Substitution trials on a minibinder against UPF0235 protein SYN_00105 from Syntrophus

Target sequence: MFVIPIQERKNGVSFCVHVLPRSAKCALAGAQEGALRIKLTAPPVDGKANDECLEFLAGILGVKKGQMDIISGHTSRRKIVQIMNVPREPLENRLSTLLQDKLSGKDGRKDTASGRKA

Starting binder sequence: GEEESEEELYQRFMQGFMRAILEMYDEMERRAKRSGRRGFRNPRDRAEFDRAFERAFEEFERRFERELRRRRS

Predicted complex (target, then binder):
Amino acid sequence: MFVIPIQERKNGVSFCVHVLPRSAKCALAGAQEGALRIKLTAPPVDGKANDECLEFLAGILGVKKGQMDIISGHTSRRKIVQIMNVPREPLENRLSTLLQDKLSGKDGRKDTASGRKA
Amino acid sequence: GEEESEEELYQRFMQGFMRAILEMYDEMERRAKRSGRRGFRNPRDRAEFDRAFERAFEEFERRFERELRRRRS
Repeated sequence: MFVIPIQERKNGVSFCVHVLPRSAKCALAGAQEGALRIKLTAPPVDGKANDECLEFLAGILGVKKGQMDIISGHTSRRKIVQIMNVPREPLENRLSTLLQDKLSGKDGRKDTASGRKA
Repeated sequence: GEEESEEELYQRFMQGFMRAILEMYDEMERRAKRSGRRGFRNPRDRAEFDRAFERAFEEFERRFERELRRRRS
């Protein structure tokens, strides 16, 4: 599974996001060019897009917004996000699952097939 | 033969770049702390670092594009 580089920090992690602004809704849009791609509804100016970015990430990653900060790229589509007090591996695993679910959702397997469906 | 995709190559370059940028951020935070400043909680220092990050990223992308062209030729 292809995942973005996540840098371990003293008490947390950092990684790069690429904001796709002025979208119809907030959504995870994949991972490319070493960054997590995120659709946001706000324009790319610092106040609203930054708040929306952190709220969205907190929700999908299961962390509190208060653990998060943007350490660089406050007025840029490319931002470096820091999340304090989380270990790297569980976060990587969560992201891998989220990205995999976005790609795969087509398995219609049913439990009634005791023998597996080919 | 089988070779690294352009995306995989970018990922490797980006990983090294991110590590270098974060080491620079940490060093600047340490120096600010020793001087009694509040580190990157100071908006001026944050804006300065943002500009440095933007310039470094543009240079990184130019270097990556040159390497990509070299592989294609």

The site on SYN_00105 spanned strands carrying target Gln7, Arg9, Ser14 to Cys16, Ile71, Ser72 and Arg78 to Ile80, with loops at the N terminus, Glu33 to Gly34 and Gly73 to Ser76. The binder, 73 residues long, laid two helices across it. All structures and outcomes here were computed, not measured. Residues belong to the binder unless marked as the target's, and the starting design served as the first lead.

Trial 1 was Gln11→Ala + Gln15→Ala, in the first helix. Gln11 had grazed target Phe2 to Pro5 and Gly34, and Gln15 had rested on target Pro5. Binding was predicted to be comparable, and the current lead stayed. Both alanines met that proline, and the Ala15 backbone hydrogen-bonded to target Gln7. A methyl group apparently sufficed against the proline ring.

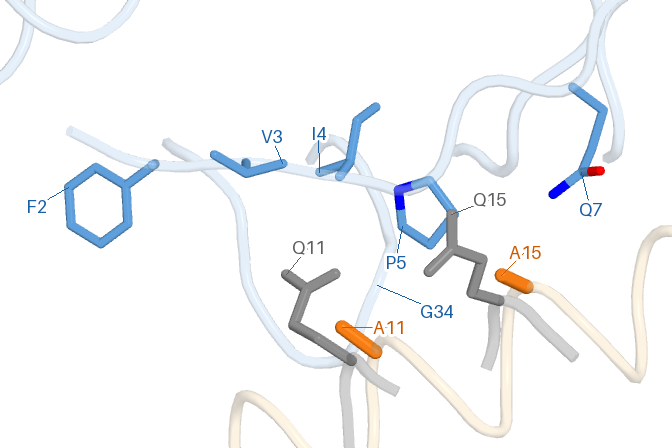
Gln11→Ala + Gln15→Ala near target Pro5 and Gln7, with old side chains in gray, new ones in orange and target residues in blue. Here and below, any dashes link polar atoms that lie close in one sampled model; the text goes by what most predictions agree on, which may be fewer bonds.

Trial 2 was Phe64→Tyr, at a second-helix position with no stable target contact. Incorporating it did not alter predicted affinity, and it was set aside. The tyrosine found no lasting partner on the target either.

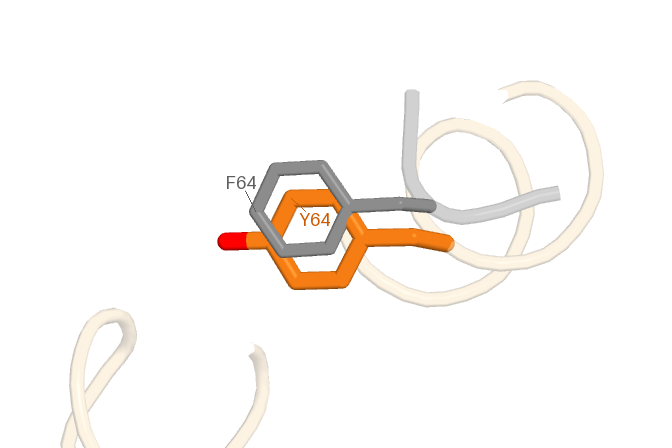
Phe64→Tyr, with no target residue near enough to draw.

Trial 3 was Tyr10→Gly, removing a first-helix ring that had leaned on target Glu33. The computed verdict was improved binding, and this became the current lead. Gly10 only brushed target Glu33 and Gly34, but Met14 gained contact with target Pro5, Phe57 with target Cys16 and Phe64 with target Glu33. The bulky ring had probably kept the helices from settling onto the surface.

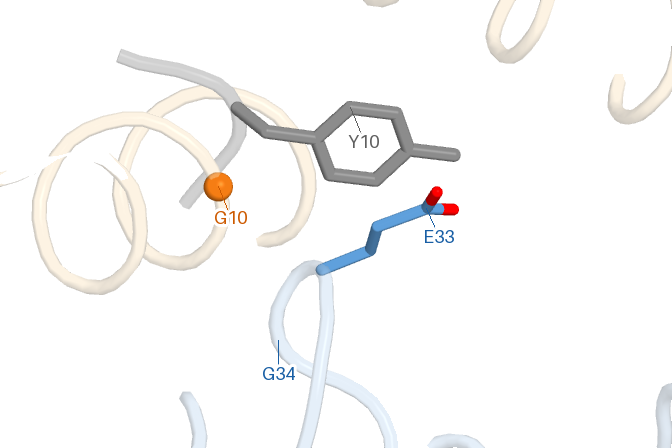
Tyr10→Gly beside target Glu33 and Gly34.

Trial 4 was Met18→Gln + Leu22→Asp + Arg46→Trp. Met18 had lain against target Ser14, Phe15 and Ile80, Leu22 against target Gln7, Arg9 and Ser14, and Arg46 against target His74. The variant was expected to bind less tightly than the current lead and was dropped. Trp46 kept the histidine contact, but Gln18 touched the target only lightly and Asp22 lost its hold. The binder shifted, and Gln11 lost its hydrogen bond to the target Val3 backbone. Polar groups likely suited this hydrophobic face poorly, though no substitution could be singled out.

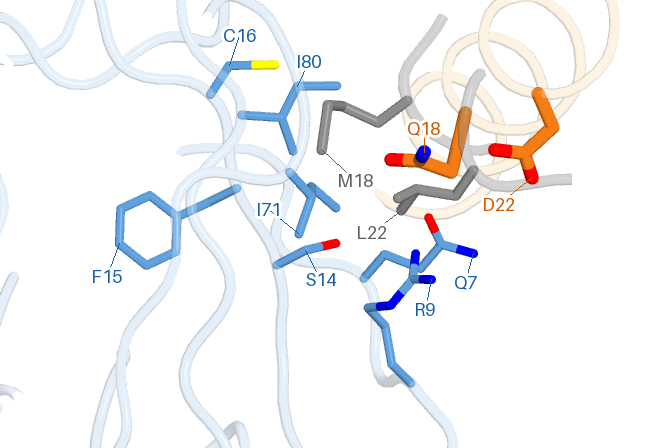
Met18→Gln + Leu22→Asp near target Gln7, Arg9, Ser14, Phe15 and Ile80.

Trial 5 was Glu7→Tyr + Phe57→Asp + Glu61→Arg. Glu7 had touched target Phe2, Phe57 had contacted target Cys16 and Arg78, and Glu61 had formed a salt bridge with that arginine. The variant was flagged as probably indistinguishable from the current lead, which stayed. Tyr7 added a hydrogen bond to the target Val3 backbone and Asp57 took over the salt bridge, but Arg61 put positive charge near target Arg78, and Asp50 lost hydrogen bonds to target Ser72 and Gly73. Gains and losses may have cancelled.

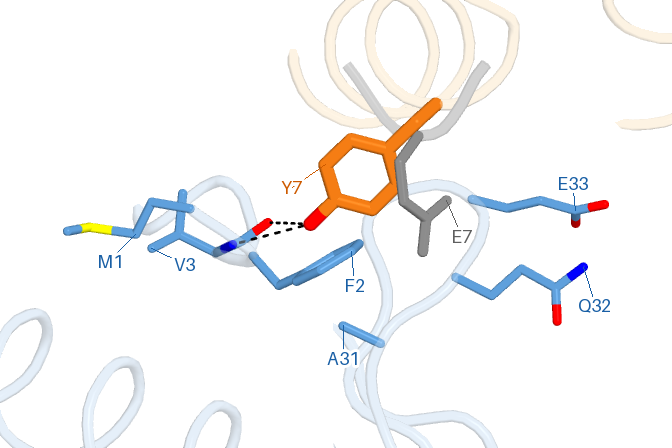
Glu7→Tyr near target Phe2 and Val3.

Trial 6 was Glu65→Arg, in the second helix, where the glutamate had sat near the like-charged target Glu33. Predicted affinity held, and the substitution was not kept. Arg65 formed a salt bridge with target Glu33, but such a pair at the interface edge may gain little over contact with water.

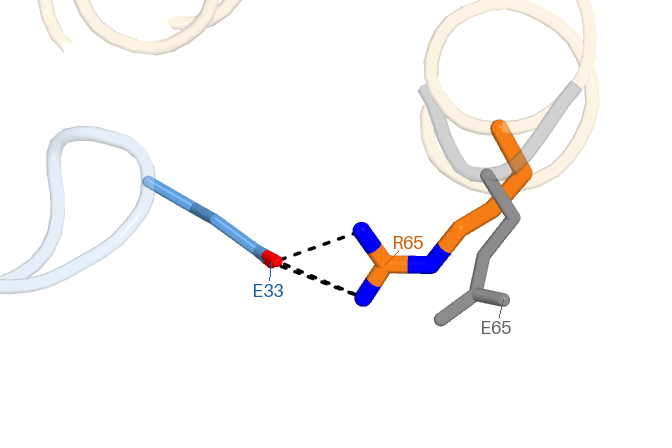
Glu65→Arg beside target Glu33.

Trial 7 was Gln11→Ala + Met18→Ala. Gln11 had hydrogen-bonded to the target Val3 backbone and touched target Pro5, while Met18 had covered target Ser14, Phe15 and Ile80. With both made, binding was predicted to be far poorer, and the pair was dropped. Ala11 still met target Val3 and Pro5, but Ala18 only skimmed target Gln7, and Phe57 lost target Cys16. Since Ala11 had been tolerated in trial 1, the missing methionine was the likelier cause.

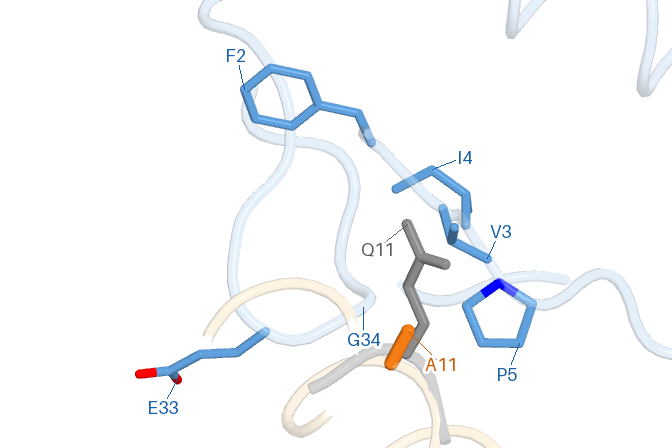
Gln11→Ala near target Val3, Pro5 and Gly34.

Trial 8 was Met18→Ala alone, trimming the side chain that lay over target Ser14, Phe15 and Ile80. Incorporating it sharply reduced predicted affinity, and it was dropped. No reliable binding arrangement emerged, so new contacts could not be read. This lead seemed to depend on the methionine's nonpolar bulk against the target strands.

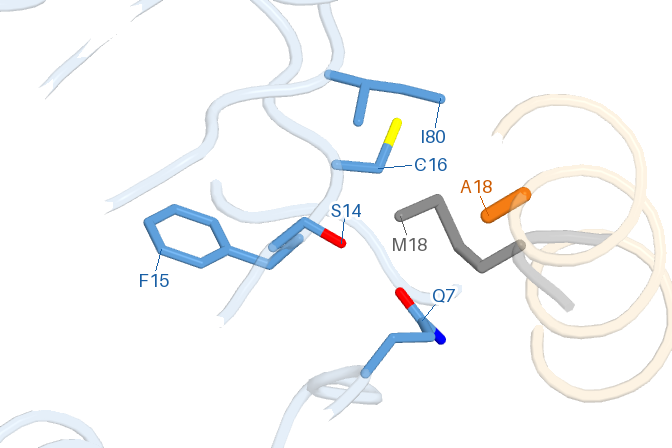
Met18→Ala near target Ser14, Phe15 and Ile80.

Trial 9 was Met14→Ile + Met18→Ala + Phe49→Ile. Met14 had contacted target Pro5, Cys16 and Gly34, Met18 the same strand patch as before, and Phe49 target Ser72. The computed verdict was much worsened binding, and the current lead stayed. Again the binder could not be placed with confidence. Met18→Ala had done as much alone, so little could be learned about the isoleucines.

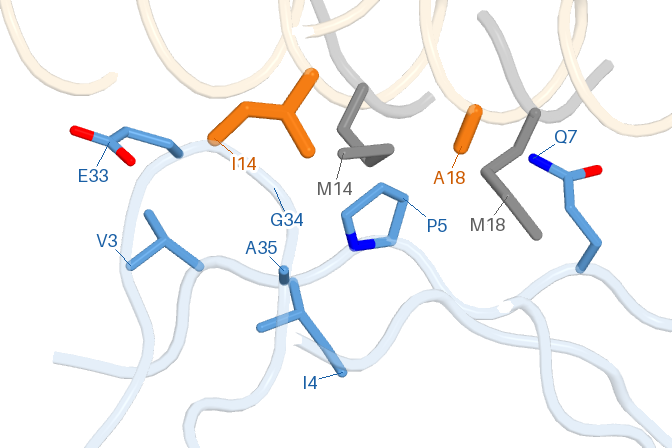
Met14→Ile + Met18→Ala near target Pro5, Gln7 and Gly34.

Trial 10 was Ser35→Gln + Phe53→His + Phe64→Tyr. Ser35 had no lasting target contact, Phe53 had rested against target Ser72, Gly73, Arg78 and Ile80, and Phe64 against target Glu33. The variant was expected to bind more tightly and became the current lead. His53 kept most of the old ring's contacts while hydrogen-bonding to target Ser72 and the Arg78 backbone. Tyr64 hydrogen-bonded to target Glu33, and Gln35 stayed off the interface. Phe17 gained target Ile80, though Glu7, Met14 and Met18 gave up some contact. Rings that also hydrogen-bond plausibly suited these polar surroundings, but the credit could not be divided. Tyr64 had been neutral in trial 2, when it made no stable target contact.

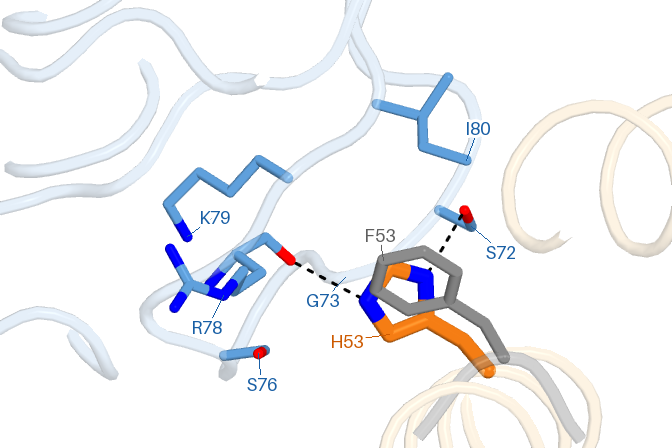
Phe53→His among target Ser72, Gly73, Arg78 and Ile80.

Trial 11 was Arg71→Leu, near the end of the second helix and without stable target contact. It was flagged as probably looser than the current lead and dropped. Leu71 did not engage the target either, yet Phe17 lost target Ile80 and Asp50 no longer nestled against target His74. Local contacts did not explain this distant effect.

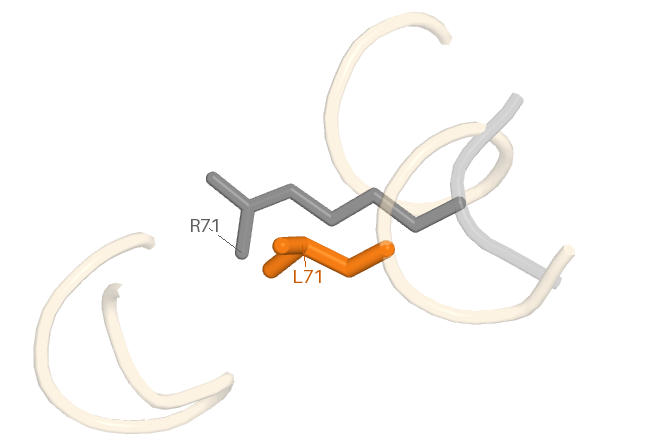
Arg71→Leu, with no target residue near enough to draw.

Trial 12 was Asp50→Thr, in the second helix. Asp50 had hydrogen-bonded to the backbone of target Gly73 and His74 and to the histidine side chain. Predicted affinity decreased steeply, and the substitution was dropped. Thr50 held no lasting contact, and Arg46, His53 and Glu54 lost interactions with target His74, Ile80 and Ser76, respectively. A carboxylate can accept hydrogen bonds from several directions, and the shorter, neutral threonine probably could not anchor the loop that way.

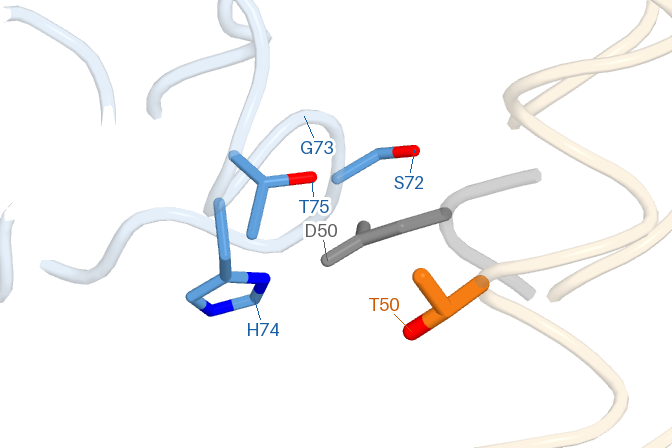
Asp50→Thr beside target Ser72, Gly73, His74 and Thr75.

Trial 13 was Ile21→Val + Phe49→Ile. Ile21, in the first helix, had touched target Ile80, and Phe49, in the second, target Ser72. With both made, binding was predicted to be better, and this became the current lead. Val21 kept its contact, while Ile49 only grazed target Ile71 and Ser72. Met18 gained target Ile80 and His53 gained target Lys79, suggesting that the smaller pair let their neighbours sit closer.

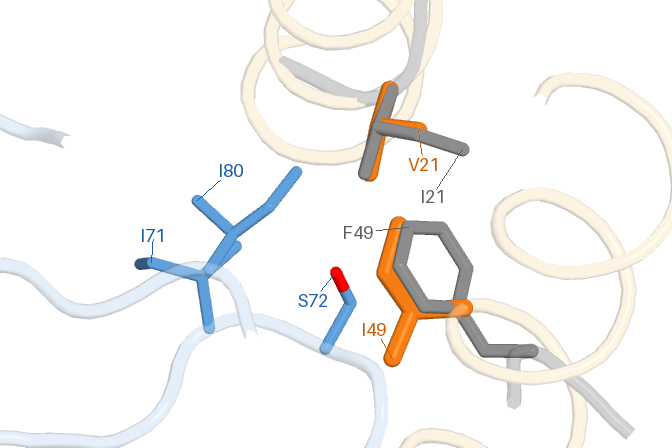
Ile21→Val + Phe49→Ile near target Ile71, Ser72 and Ile80.

Trial 14 revisited Glu65→Arg, with the glutamate now lacking any stable target contact. Incorporating it did not alter predicted affinity, and it was set aside. Arg65 formed no salt bridge to the target this time.

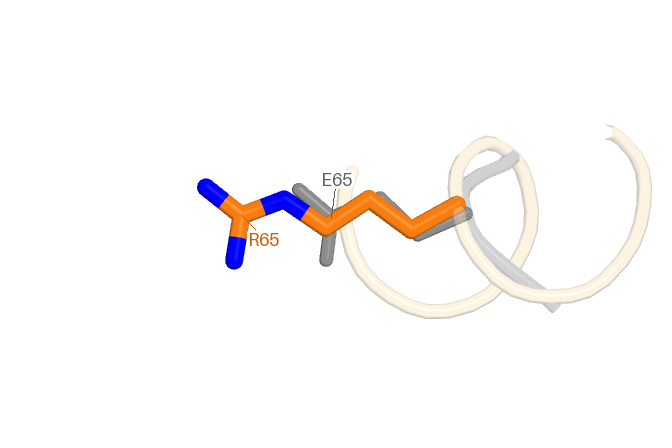
Glu65→Arg, with no target residue near enough to draw.

Trial 15 was Glu3→Gly, in the N-terminal loop, which had no lasting hold on the target at this position. The computed verdict was steady binding, and the current lead stayed. Gly3 was equally uninvolved, so the lost charge probably mattered little.

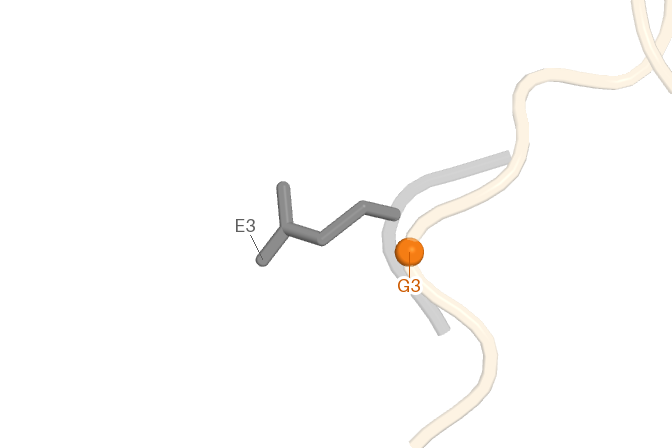
Glu3→Gly, with no target residue near enough to draw.

Trial 16 was Gln15→Ala alone, where the glutamine had rested on target Pro5. The variant was expected to bind as well as the current lead and was not kept. Ala15 preserved the contact, suggesting, as in trial 1, that the amide was dispensable.

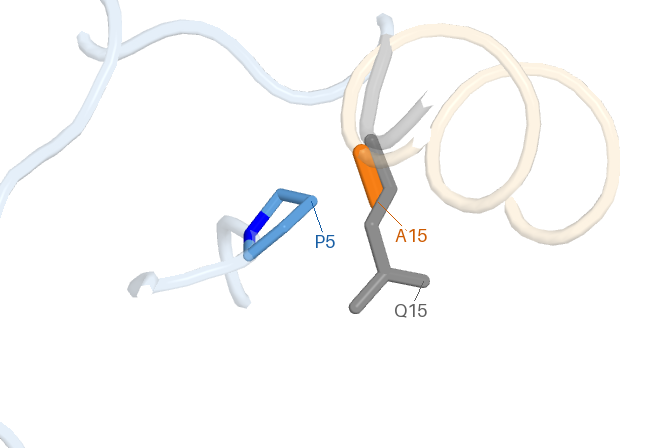
Gln15→Ala beside target Pro5.

Trial 17 was Phe13→Tyr, at a first-helix position without stable target contact. It was flagged as probably indistinguishable from the current lead, which stayed. The added hydroxyl found no target partner.

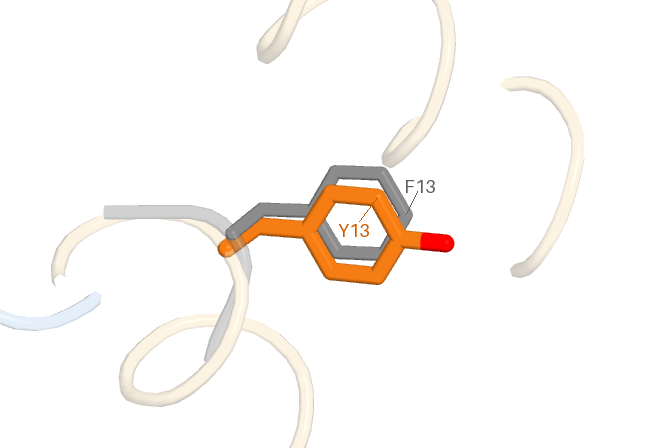
Phe13→Tyr, with no target residue near enough to draw.

Trial 18 was Gln11→Gly + Glu65→Arg. Gln11 had hydrogen-bonded to the target Val3 backbone and contacted target Pro5 and Gly34, while Glu65 had no regular partner. Predicted affinity held, and the pair was set aside. Gly11 retained only faint contact, but Met14 reached target Pro5 and Arg65 paired with target Glu33. Either the glutamine contributed little or these gains offset its loss.

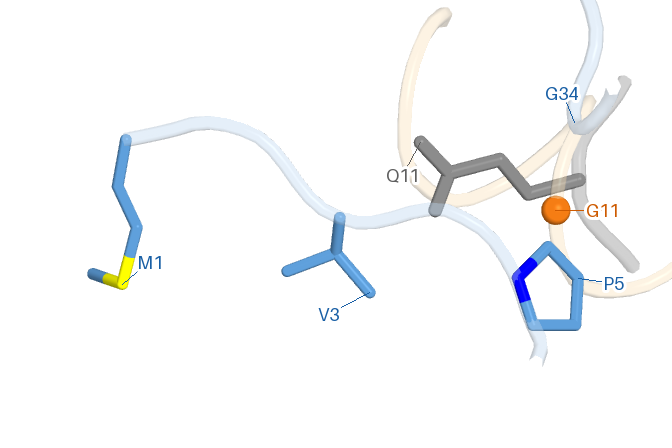
Gln11→Gly near target Val3, Pro5 and Gly34.

Trial 19 was Met18→Ala + Glu65→Arg. Met18 had lain against target Pro5, Phe15, Cys16 and Ile80, and Glu65 had been off the interface. With both made, binding was predicted to be comparable, and the current lead stayed. Ala18 touched target Gln7, Phe17 gained target Cys16, and Arg65 made no stable contact. The contrast with trial 8 suggested that the substitutions kept since then had lessened reliance on Met18, although the contacts did not fully explain it.

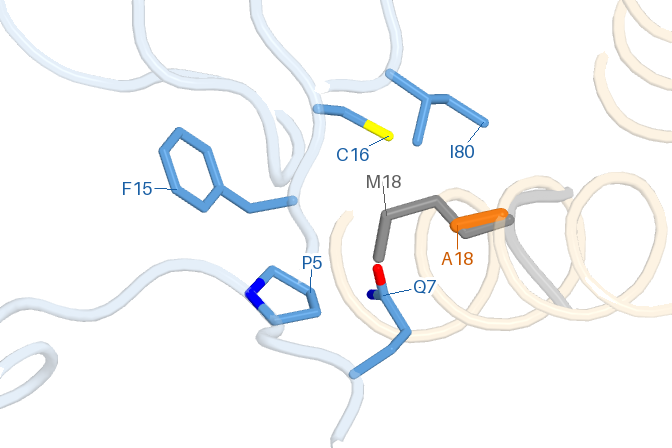
Met18→Ala near target Pro5, Gln7, Phe15, Cys16 and Ile80.

The best design overall came from trial 13 and carried Tyr10→Gly + Ile21→Val + Ser35→Gln + Phe49→Ile + Phe53→His + Phe64→Tyr. It was predicted to bind far better than the starting design, with a confidently modelled interface.

Final binder sequence: GEEESEEELGQRFMQGFMRAVLEMYDEMERRAKRQGRRGFRNPRDRAEIDRAHERAFEEFERRYERELRRRRS

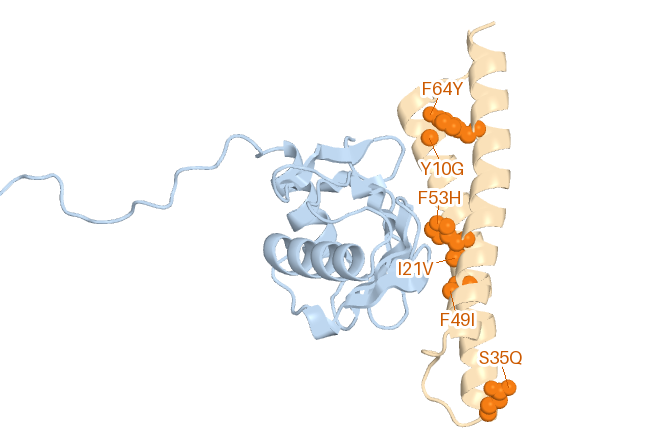
The whole final complex, with the target in pale blue, the binder in pale orange and side chains that differ from the start as orange spheres.

Against this target, the predictions favored a nonpolar first-helix face of Met14, Phe17, Met18, Val21, Leu22 and Tyr25 over the strands around target Cys16, Ile71 and Ile80, bordered by a salt bridge from Asp26 to target Arg9. On the second helix they favored Asp50 gripping target Gly73 and His74, with Phe57 against target Arg78. Hydrogen-bonding rings at 53 and 64, facing target Ser72 and Glu33, were favored as part of a combined change. Less bulk also fared well, with glycine at 10 and the smaller hydrophobic pair at 21 and 49. Positions 3, 11, 13, 15 and 65 tolerated the replacements tried.

The predictions argued against threonine at 50, leucine at 71, and polar residues at 18 and 22 in the combination tested. Alanine at 18 was very costly in an earlier lead and tolerated only in the later one, alongside Arg65, so methionine remained the safer choice.